Self-Test: Reading a Binder's Interface, One Mutation at a Time

A tryptophan between two arginines is the most distinctive feature of this site. It belongs to the target, a C_GCAxxG_C_C family protein from a Spirochaetaceae bacterium, and acidic residues lie just beyond it. The binder is a 64-residue miniprotein. Structures and outcomes here are all computed, not measured, so read every binding effect as a prediction.

Target sequence: MNQNSLRSQTLSQIVEGRINKQRDLNCAETILYAANIAYNLELPHPALKLAAGFGGGMGVDSACGVLTGASMVFSAMFVKERGHESDRVKELNREYFERMRHILGHIDCAPIKERWRDETDGCLPVMVEAARVLEEIIDRELPQ
Starting binder: SLEEELRRREEEIRAEYARRLEKRFKKNPELNSEEQRERARRIYGGMMEGALAQLRAAFAELAA

Predicted starting complex, target first:
């Protein structure tokens, strides 16, 4: 048996495997759904579907769905009760946002799509890199 | 054979992703810094590996 058939997939591998196409997901849903699987978060469907509203820069070409999807992942993993309990999630969001802005050159959906979109795989390049950076941050934050 | 067909399709996928990467470099010259080139190679390499994994899984089902 090969290694891929027996191993848990990382966040990056799940996105590289095109979960977005398999399940017909927008960018925010892709990030949240992939993290749910990769980190075994066991989020119920009512929680997962909340990502749906953030695709397409929330319908107005605002912040890219990979960023807003990542914010939802940080909330799911690192918030116990509410956002004001600490600065942790805000600081994780800020770090992720700053790194992704550096990498992509933009934060808004339209200019990111113009620069990064693949003619065949669409926004997959953006989602793959977003997953890799998110994975790096999460793995740093999880207990040993 | 299934093995020969799998190898042929793997080579097609590898060639396709190499072509897309080169097209990306031509479309966005500002992405040609060494840092950005390495990032693009990593991204497209991952996309390629995902496509290869799907292909291999499909052939494994045919062989079973």
């Amino acid at each position: 048996m090969n290694q891929n058939s027996l191993r848990s997939q990382t966040l990056s591998q799940i996105v590289e495997g095109r979960i977005n196409k398999q399940r017909d997901l927008n960018c925010a849903e892709t990030i949240l759904y992939a993290a749910n699987i990769a980190y075994n978060l066991e989020l119920p469907h009512p929680a997962l579907k909340l990502a749906a509203g953030f695709g397409g820069g929330m319908g107005v070409d605002s912040a890219c769905g990979v960023l807003t999807g990542a914010s939802m992942v940080f909330s799911a993993m690192f918030v116990k009760e509410r956002g004001h309990e600490s600065d942790r999630v805000k600081e994780l969001n800020r770090e992720y946002f700053e790194r992704m802005r550096h990498i992509l050159g933009h934060i808004d959906c339209a200019p990111i799509k113009e620069r990064w979109r693949d003619e065949t795989d669409g926004c997959l390049p953006v989602m793959v890199e977003a997953a890799r950076v998110l994975e790096e941050i999460i793995d740093r934050e999880l207990p040993q | 054979s299934l093995e020969e067909e799998l190898r042929r399709r793997e080579e097609e996928i590898r060639a396709e992703y190499a072509r897309r990467l080169e097209k990306r470099f031509k479309k966005n010259p500002e992405l040609n810094s060494e840092e950005q080139r390495e990032r693009a190679r990593r991204i497209y390499g991952g996309m390629m590996e995902g496509a290869l994994a799907q292909l291999r899984a499909a052939f494994a089902e045919l062989a079973a």

The tryptophan is Trp116 of the target, between Arg115 and Arg117. In the starting model, the binder's helix 1 brings Arg20 and Lys23 to the target's acidic loop (Asp118, Glu119, Asp121). Its helix 2 lays Ile43 and Met47 on Leu124, Pro125 and Val128, and Leu31, in the loop between the helices, packs on Trp116. Each trial below changes the current lead, the best design so far. Guess before reading the result.

1. When comparing with the current lead, has the I43Y version, changed in helix 2, improved predicted binding to the target?
Result: No, predicted binding declines sharply. Ile43 of the binder packs on the target's Pro125, Val128 and Glu129. With Tyr43 the model no longer places the binder dependably, so no new contacts can be read. Tyrosine's extra bulk is a likely cause. The starting design stays the lead.

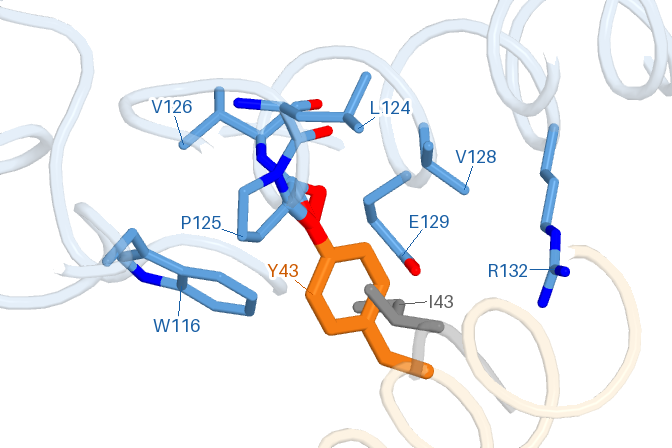
Close-up of I43Y, with the old side chain in gray, the new one in orange and target residues, including Pro125, Val128 and Glu129, in blue. Each close-up shows one of several predicted models, with close polar atoms joined by dashes; some don't hold up in repeat predictions, and the text doesn't count them.

2. Does E35F, near the start of helix 2, improve the predicted affinity of this binder for the target?
Result: No, predicted affinity drops. Glu35 only grazes the target's His102, whereas Phe35 packs on His102 and Ile103, and the binder's Gln36 gains an H-bond to the backbone of Ile103. In exchange, Ile43 loses its packing on Val128. The contacts don't clearly explain the drop, since more appears to be gained than lost. The lead is unchanged.

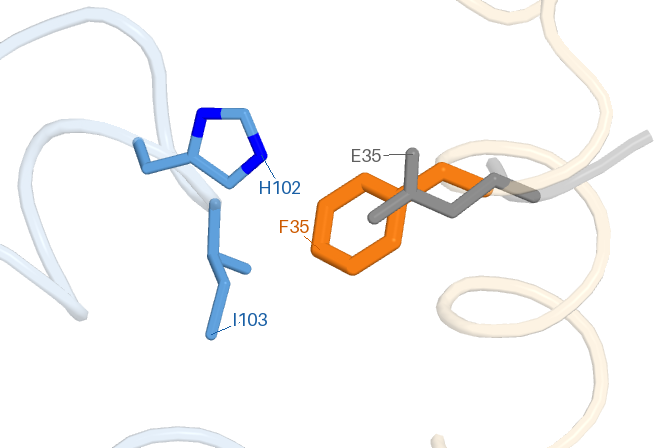
Close-up of E35F beside the target's His102 and Ile103.

3. Assume R20Q is introduced in helix 1. Is binding to the target predicted to drop?
Result: Yes, it is predicted to drop. Arg20 forms salt bridges with the target's Asp118 and Asp121 and packs on Thr120. Gln20 merely brushes Asp118, Glu119 and Thr120. Glutamine is polar but uncharged, so the loss of charge pairing probably matters here. The lead is unchanged.

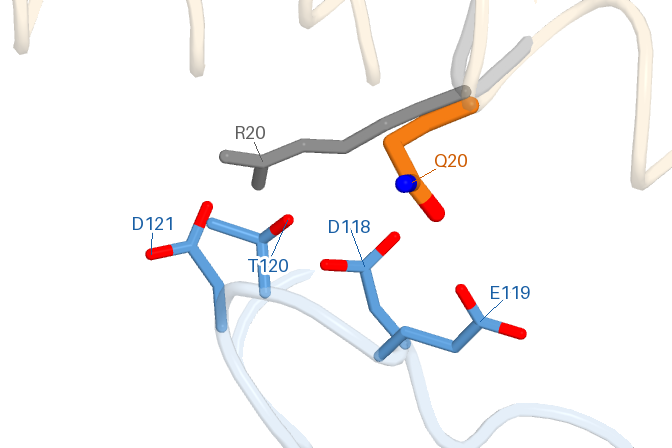
Close-up of R20Q near the target's Asp118, Glu119, Thr120 and Asp121.

4. If we make R20K at that same position, do we lose predicted affinity?
Result: No, we are predicted to gain it. Lys20 keeps both salt bridges, to Asp118 and Asp121, packs on Asp118 and trades Arg20's packing on Thr120 for an H-bond. Elsewhere, the binder's Lys27 gains an H-bond to the backbone of Glu114 and Leu31 packs on Arg115, while Arg24 loses its H-bond to the backbone of Trp116 and Tyr44 loses its H-bond to Asp118. Keeping the positive charge probably helps, though the contacts don't settle why lysine outranks arginine. R20K is carried forward as the new lead.

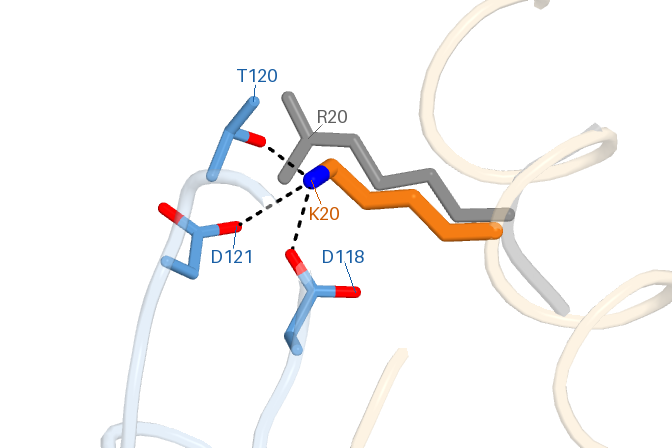
Close-up of R20K near the target's Asp118, Thr120 and Asp121.

5. When comparing with the current lead, does the version with K23T in helix 1 and I43N in helix 2 show improved predicted binding?
Result: No, predicted binding is on a par. Lys23 gives up its salt bridge with the target's Glu119, and Thr23 holds nothing steadily. Ile43 packs on Pro125 and Glu129; Asn43 instead packs on Val128 and forms H-bonds with Glu129 and Arg132. New polar contacts may offset the lost charge pair, but the two mutations can't be separated. The lead is unchanged.

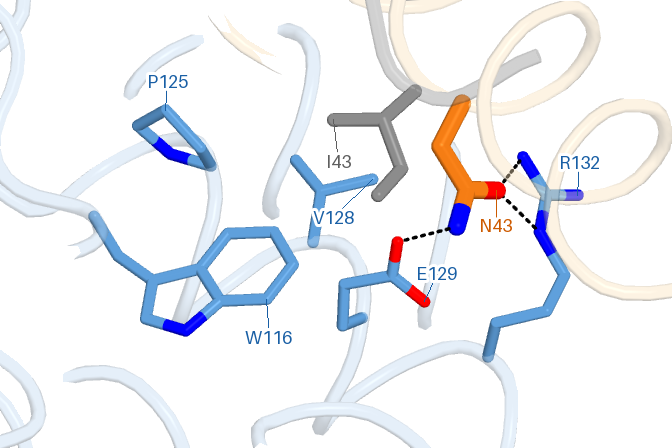
Close-up of I43N, with the target's Trp116, Pro125, Val128, Glu129 and Arg132.

6. Do E30D, in the loop, and Q54N, late in helix 2, together improve the predicted affinity of this binder?
Result: Yes, predicted affinity improves. In the current lead Glu30 has no lasting contact, while Asp30 forms a salt bridge with the target's Arg115. Asn54 keeps the H-bond that Gln54 makes to the backbone of Gly17. Leu31 also packs on Trp116 again, although Arg24 loses its contacts with Arg115 and Trp116. The new pairing of opposite charges is a plausible contributor, but neither mutation is tested alone. Both are carried forward in the new lead.

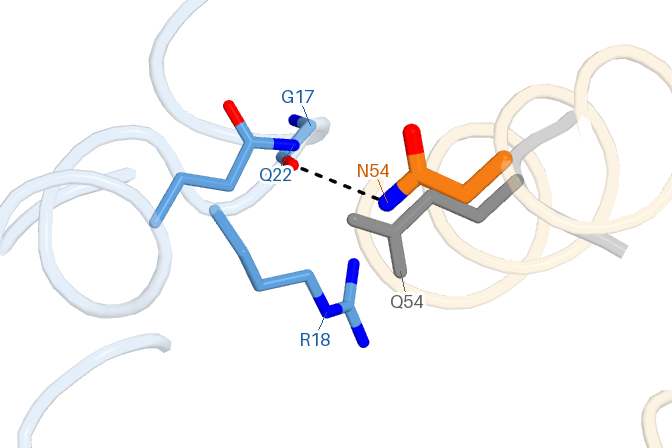
Close-up of Q54N near the target's Gly17, Arg18 and Gln22.

7. Assume G46N is introduced in helix 2. Is binding to the target predicted to drop?
Result: Yes, a drop is predicted. Gly46 lightly touches the target's Glu16, and Asn46 packs on it. Arg24 regains contacts with Arg115 and Trp116, and Asn54 packs on Gly17. However, Asp30 loses its salt bridge with Arg115, and Leu31 loses its packing on both Arg115 and Trp116. Those losses probably outweigh the local gain. The lead is unchanged.

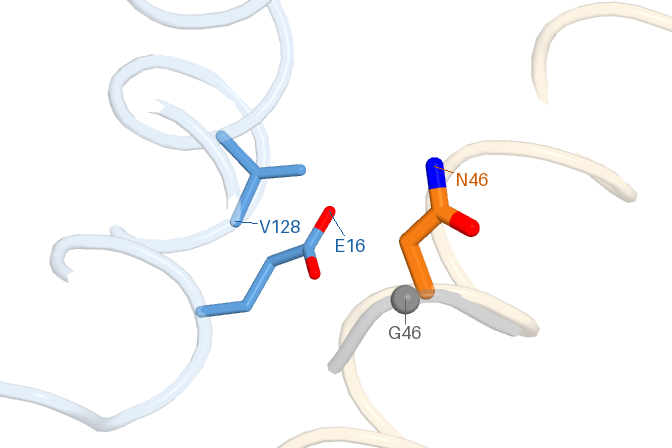
Close-up of G46N near the target's Glu16 and Val128.

8. If we make K20M in helix 1 and N54S in helix 2, do we lose predicted affinity?
Result: Yes, predicted affinity falls a long way. Met20 still packs on the target's Asp118, but Lys20's salt bridges with Asp118 and Asp121 and its H-bond to Thr120 are gone. Ser54 also loses Asn54's H-bond to the backbone of Gly17. An uncharged side chain facing two aspartates is a likely weakness, though the shares of the two mutations remain unknown. The lead is unchanged.

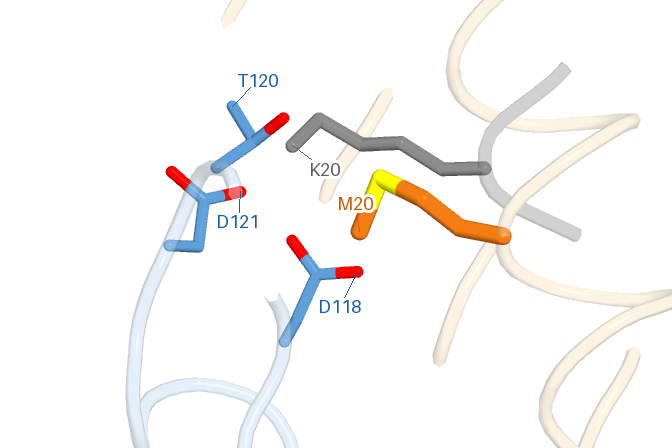
Close-up of K20M near the target's Asp118, Thr120 and Asp121.

9. When comparing with the current lead, does the version with G46E and A51I, both in helix 2, show improved predicted binding?
Result: No, predicted binding declines sharply. Gly46 and Ala51 make only light contact with the target. Glu46 packs on the target's Glu16 and Val128, and Ile51 packs on Arg18. Meanwhile Leu31 loses its packing on Arg115 and Trp116, and Lys20 its packing on Asp118. Glu46 sets a negative charge against that of Glu16, which may hurt, but the effects of the pair can't be divided. The lead is unchanged.

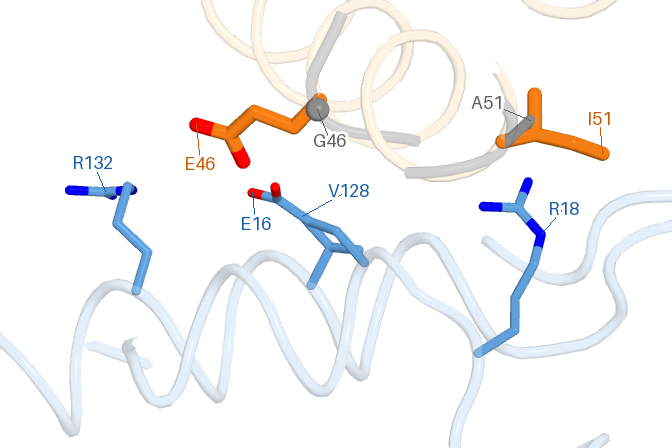
Close-up of G46E and A51I, with the target's Glu16, Arg18, Val128 and Arg132.

10. Does G50D, in helix 2, improve the predicted affinity of this binder for the target?
Result: No, predicted affinity drops heavily. Gly50 just touches the target's Glu16 and Arg18, while Asp50 forms a salt bridge with Arg18. Against that, Asn54 loses its H-bond to the backbone of Gly17. Several contacts are gained elsewhere, including Arg24 packing on Trp116, so the contacts don't explain so large a fall. The lead is unchanged.

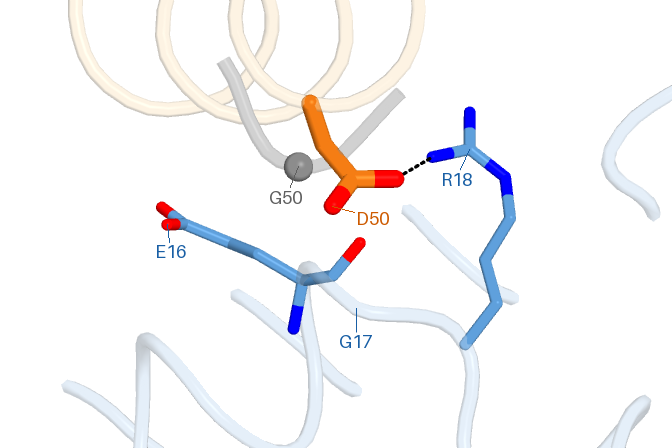
Close-up of G50D near the target's Glu16, Gly17 and Arg18.

11. Assume K20Y is introduced in helix 1. Is binding to the target predicted to drop?
Result: Yes, and by a large margin. Lys20 has salt bridges with the target's Asp118 and Asp121 and an H-bond to Thr120. Tyr20 only packs on Thr120. An aromatic ring can't replace the positive charge, which probably accounts for much of the loss. The lead is unchanged.

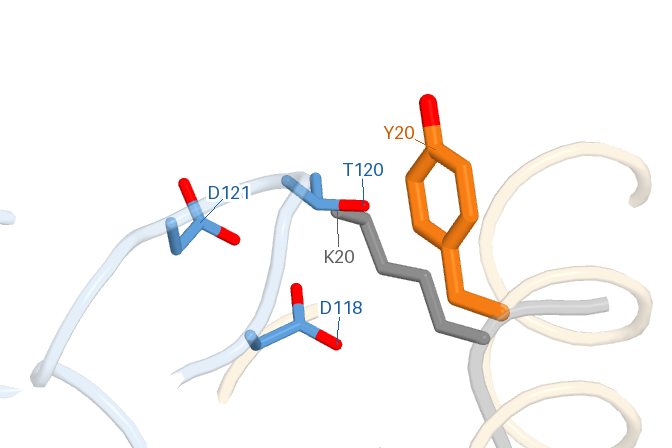
Close-up of K20Y near the target's Asp118, Thr120 and Asp121.

12. If we make L31R in the loop and M47I in helix 2, do we lose predicted affinity?
Result: Yes, predicted affinity falls. Leu31 packs on the target's Arg115 and Trp116, but Arg31 finds no lasting partner. Ile47 keeps the backbone H-bond to Arg18 and the packing on Leu124 and Pro125, exchanging Asp121 for Val128. Placing a positive charge near Arg115 may be unfavorable, though the pair leaves each mutation's share open. The lead is unchanged.

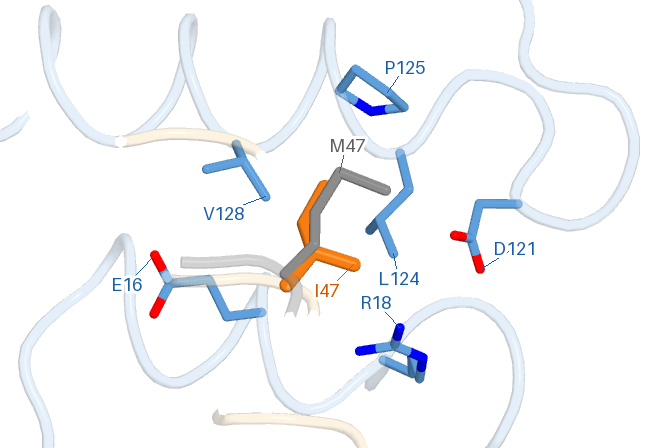
Close-up of M47I, with the target's Glu16, Arg18, Asp121, Leu124, Pro125 and Val128.

13. When comparing with the current lead, does the version with K23S in helix 1 and N54Y in helix 2 show improved predicted binding?
Result: No, predicted binding declines. Ser23 loses Lys23's salt bridge with the target's Glu119, and Tyr54 loses Asn54's H-bond to the backbone of Gly17. Neither replacement makes a steady contact. Asn28 gains contacts with Arg115 and Trp116, which apparently don't compensate. The lead is unchanged, and the blame can't be assigned to one mutation.

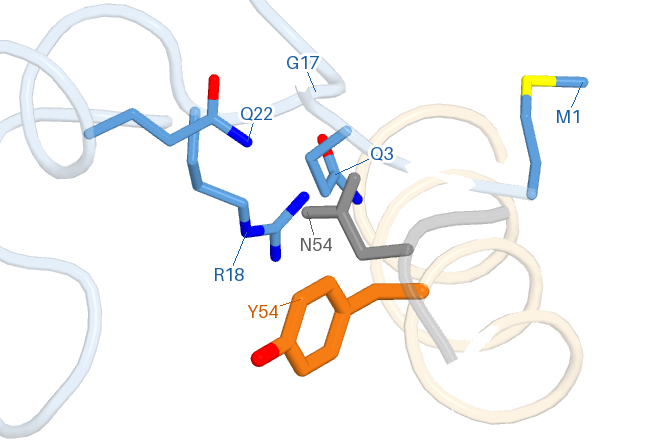
Close-up of N54Y, with the target's Met1, Gln3, Gly17, Arg18 and Gln22.

14. Do K23F in helix 1 and I43G in helix 2 together improve the predicted affinity of this binder?
Result: No, predicted affinity is steady. Phe23 drops the salt bridge with the target's Glu119, and Gly43 keeps only a faint touch on Val128 and Glu129. Arg24 now packs on Trp116, and Lys27 forms an H-bond to the backbone of Arg115. These gains may balance the losses. The lead is unchanged.

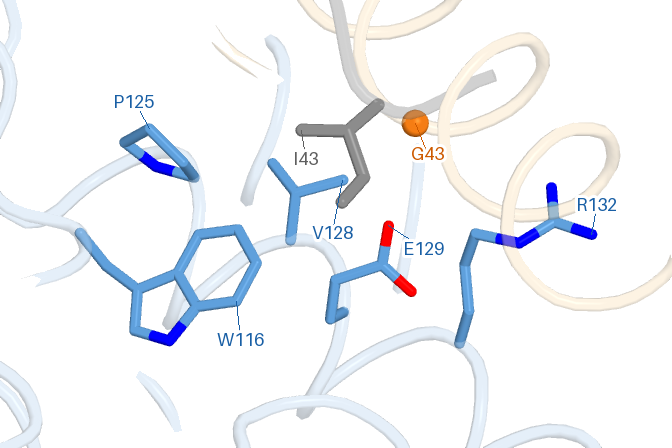
Close-up of I43G, with the target's Trp116, Pro125, Val128, Glu129 and Arg132.

15. Assume M47F is introduced in helix 2. Is binding to the target predicted to drop?
Result: Yes, a large drop is predicted. Met47 packs on the target's Asp121, Leu124 and Pro125, with a backbone H-bond to Arg18. With Phe47 the model gives no trustworthy placement of the binder. The bulkier aromatic ring may fit poorly here. The lead is unchanged.

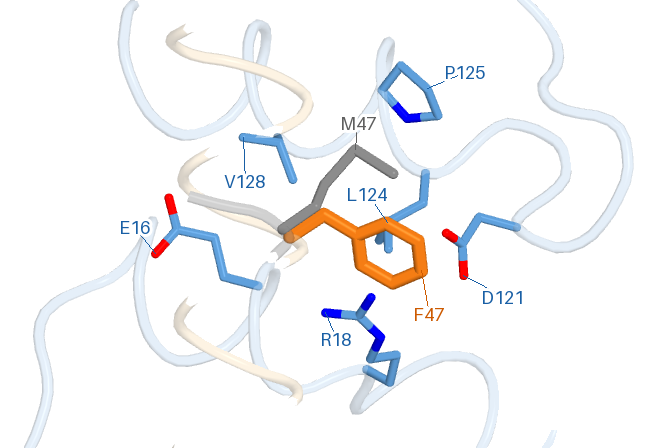
Close-up of M47F, laid onto the earlier design's pose, with target residues including Arg18, Asp121, Leu124 and Pro125.

16. If we make A40L in helix 2, do we lose predicted affinity?
Result: No, predicted affinity is kept. Ala40 has no steady contact, and Leu40 only skims the target's Trp116. Arg24 gains H-bonds to the backbone of Arg115 and Trp116 and packs on Trp116, while Leu31 loses its packing on Arg115. Added greasy surface with so little contact probably contributes little. The lead is unchanged.

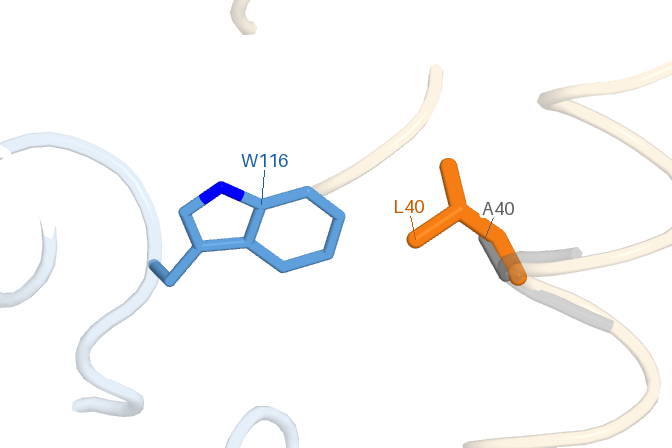
Close-up of A40L near the target's Trp116.

The best design overall therefore carries R20K, E30D and Q54N, and is predicted to bind far better than the starting design.

Final binder: SLEEELRRREEEIRAEYARKLEKRFKKNPDLNSEEQRERARRIYGGMMEGALANLRAAFAELAA

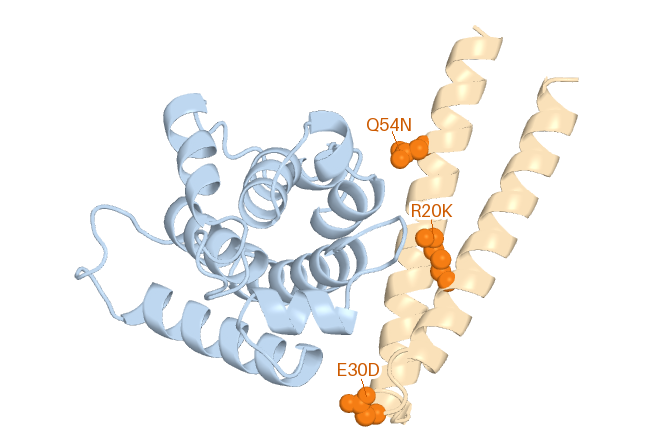
The whole final complex, with the target in pale blue, the binder in pale orange and the side chains that differ from the start as orange spheres.

What does this target want from a binder? The predictions favor a positive charge at position 20, facing Asp118 and Asp121: lysine ranks above arginine, and glutamine and tyrosine fall behind, as does methionine in a paired trial. At position 30, a short acidic side chain that reaches Arg115 looks useful, and at position 54 an amide that holds the backbone of Gly17, though these two arrive together. Leucine at 31 suits Trp116; arginine there appears only in a losing pair.

Positions 43 and 47 favor isoleucine and methionine against the patch around Pro125, and large aromatic rings are best avoided at both. Position 43 seems to tolerate asparagine or glycine, but only in pairs that change Lys23 too. Lys23's salt bridge with Glu119 looks helpful rather than essential, since two of the three pairs lacking it hold level. The predictions also favor leaving Gly46 and Gly50 alone and keeping Glu35. The broader lesson is that a new contact is not automatically a gain: judge it alongside what the rest of the interface gives up.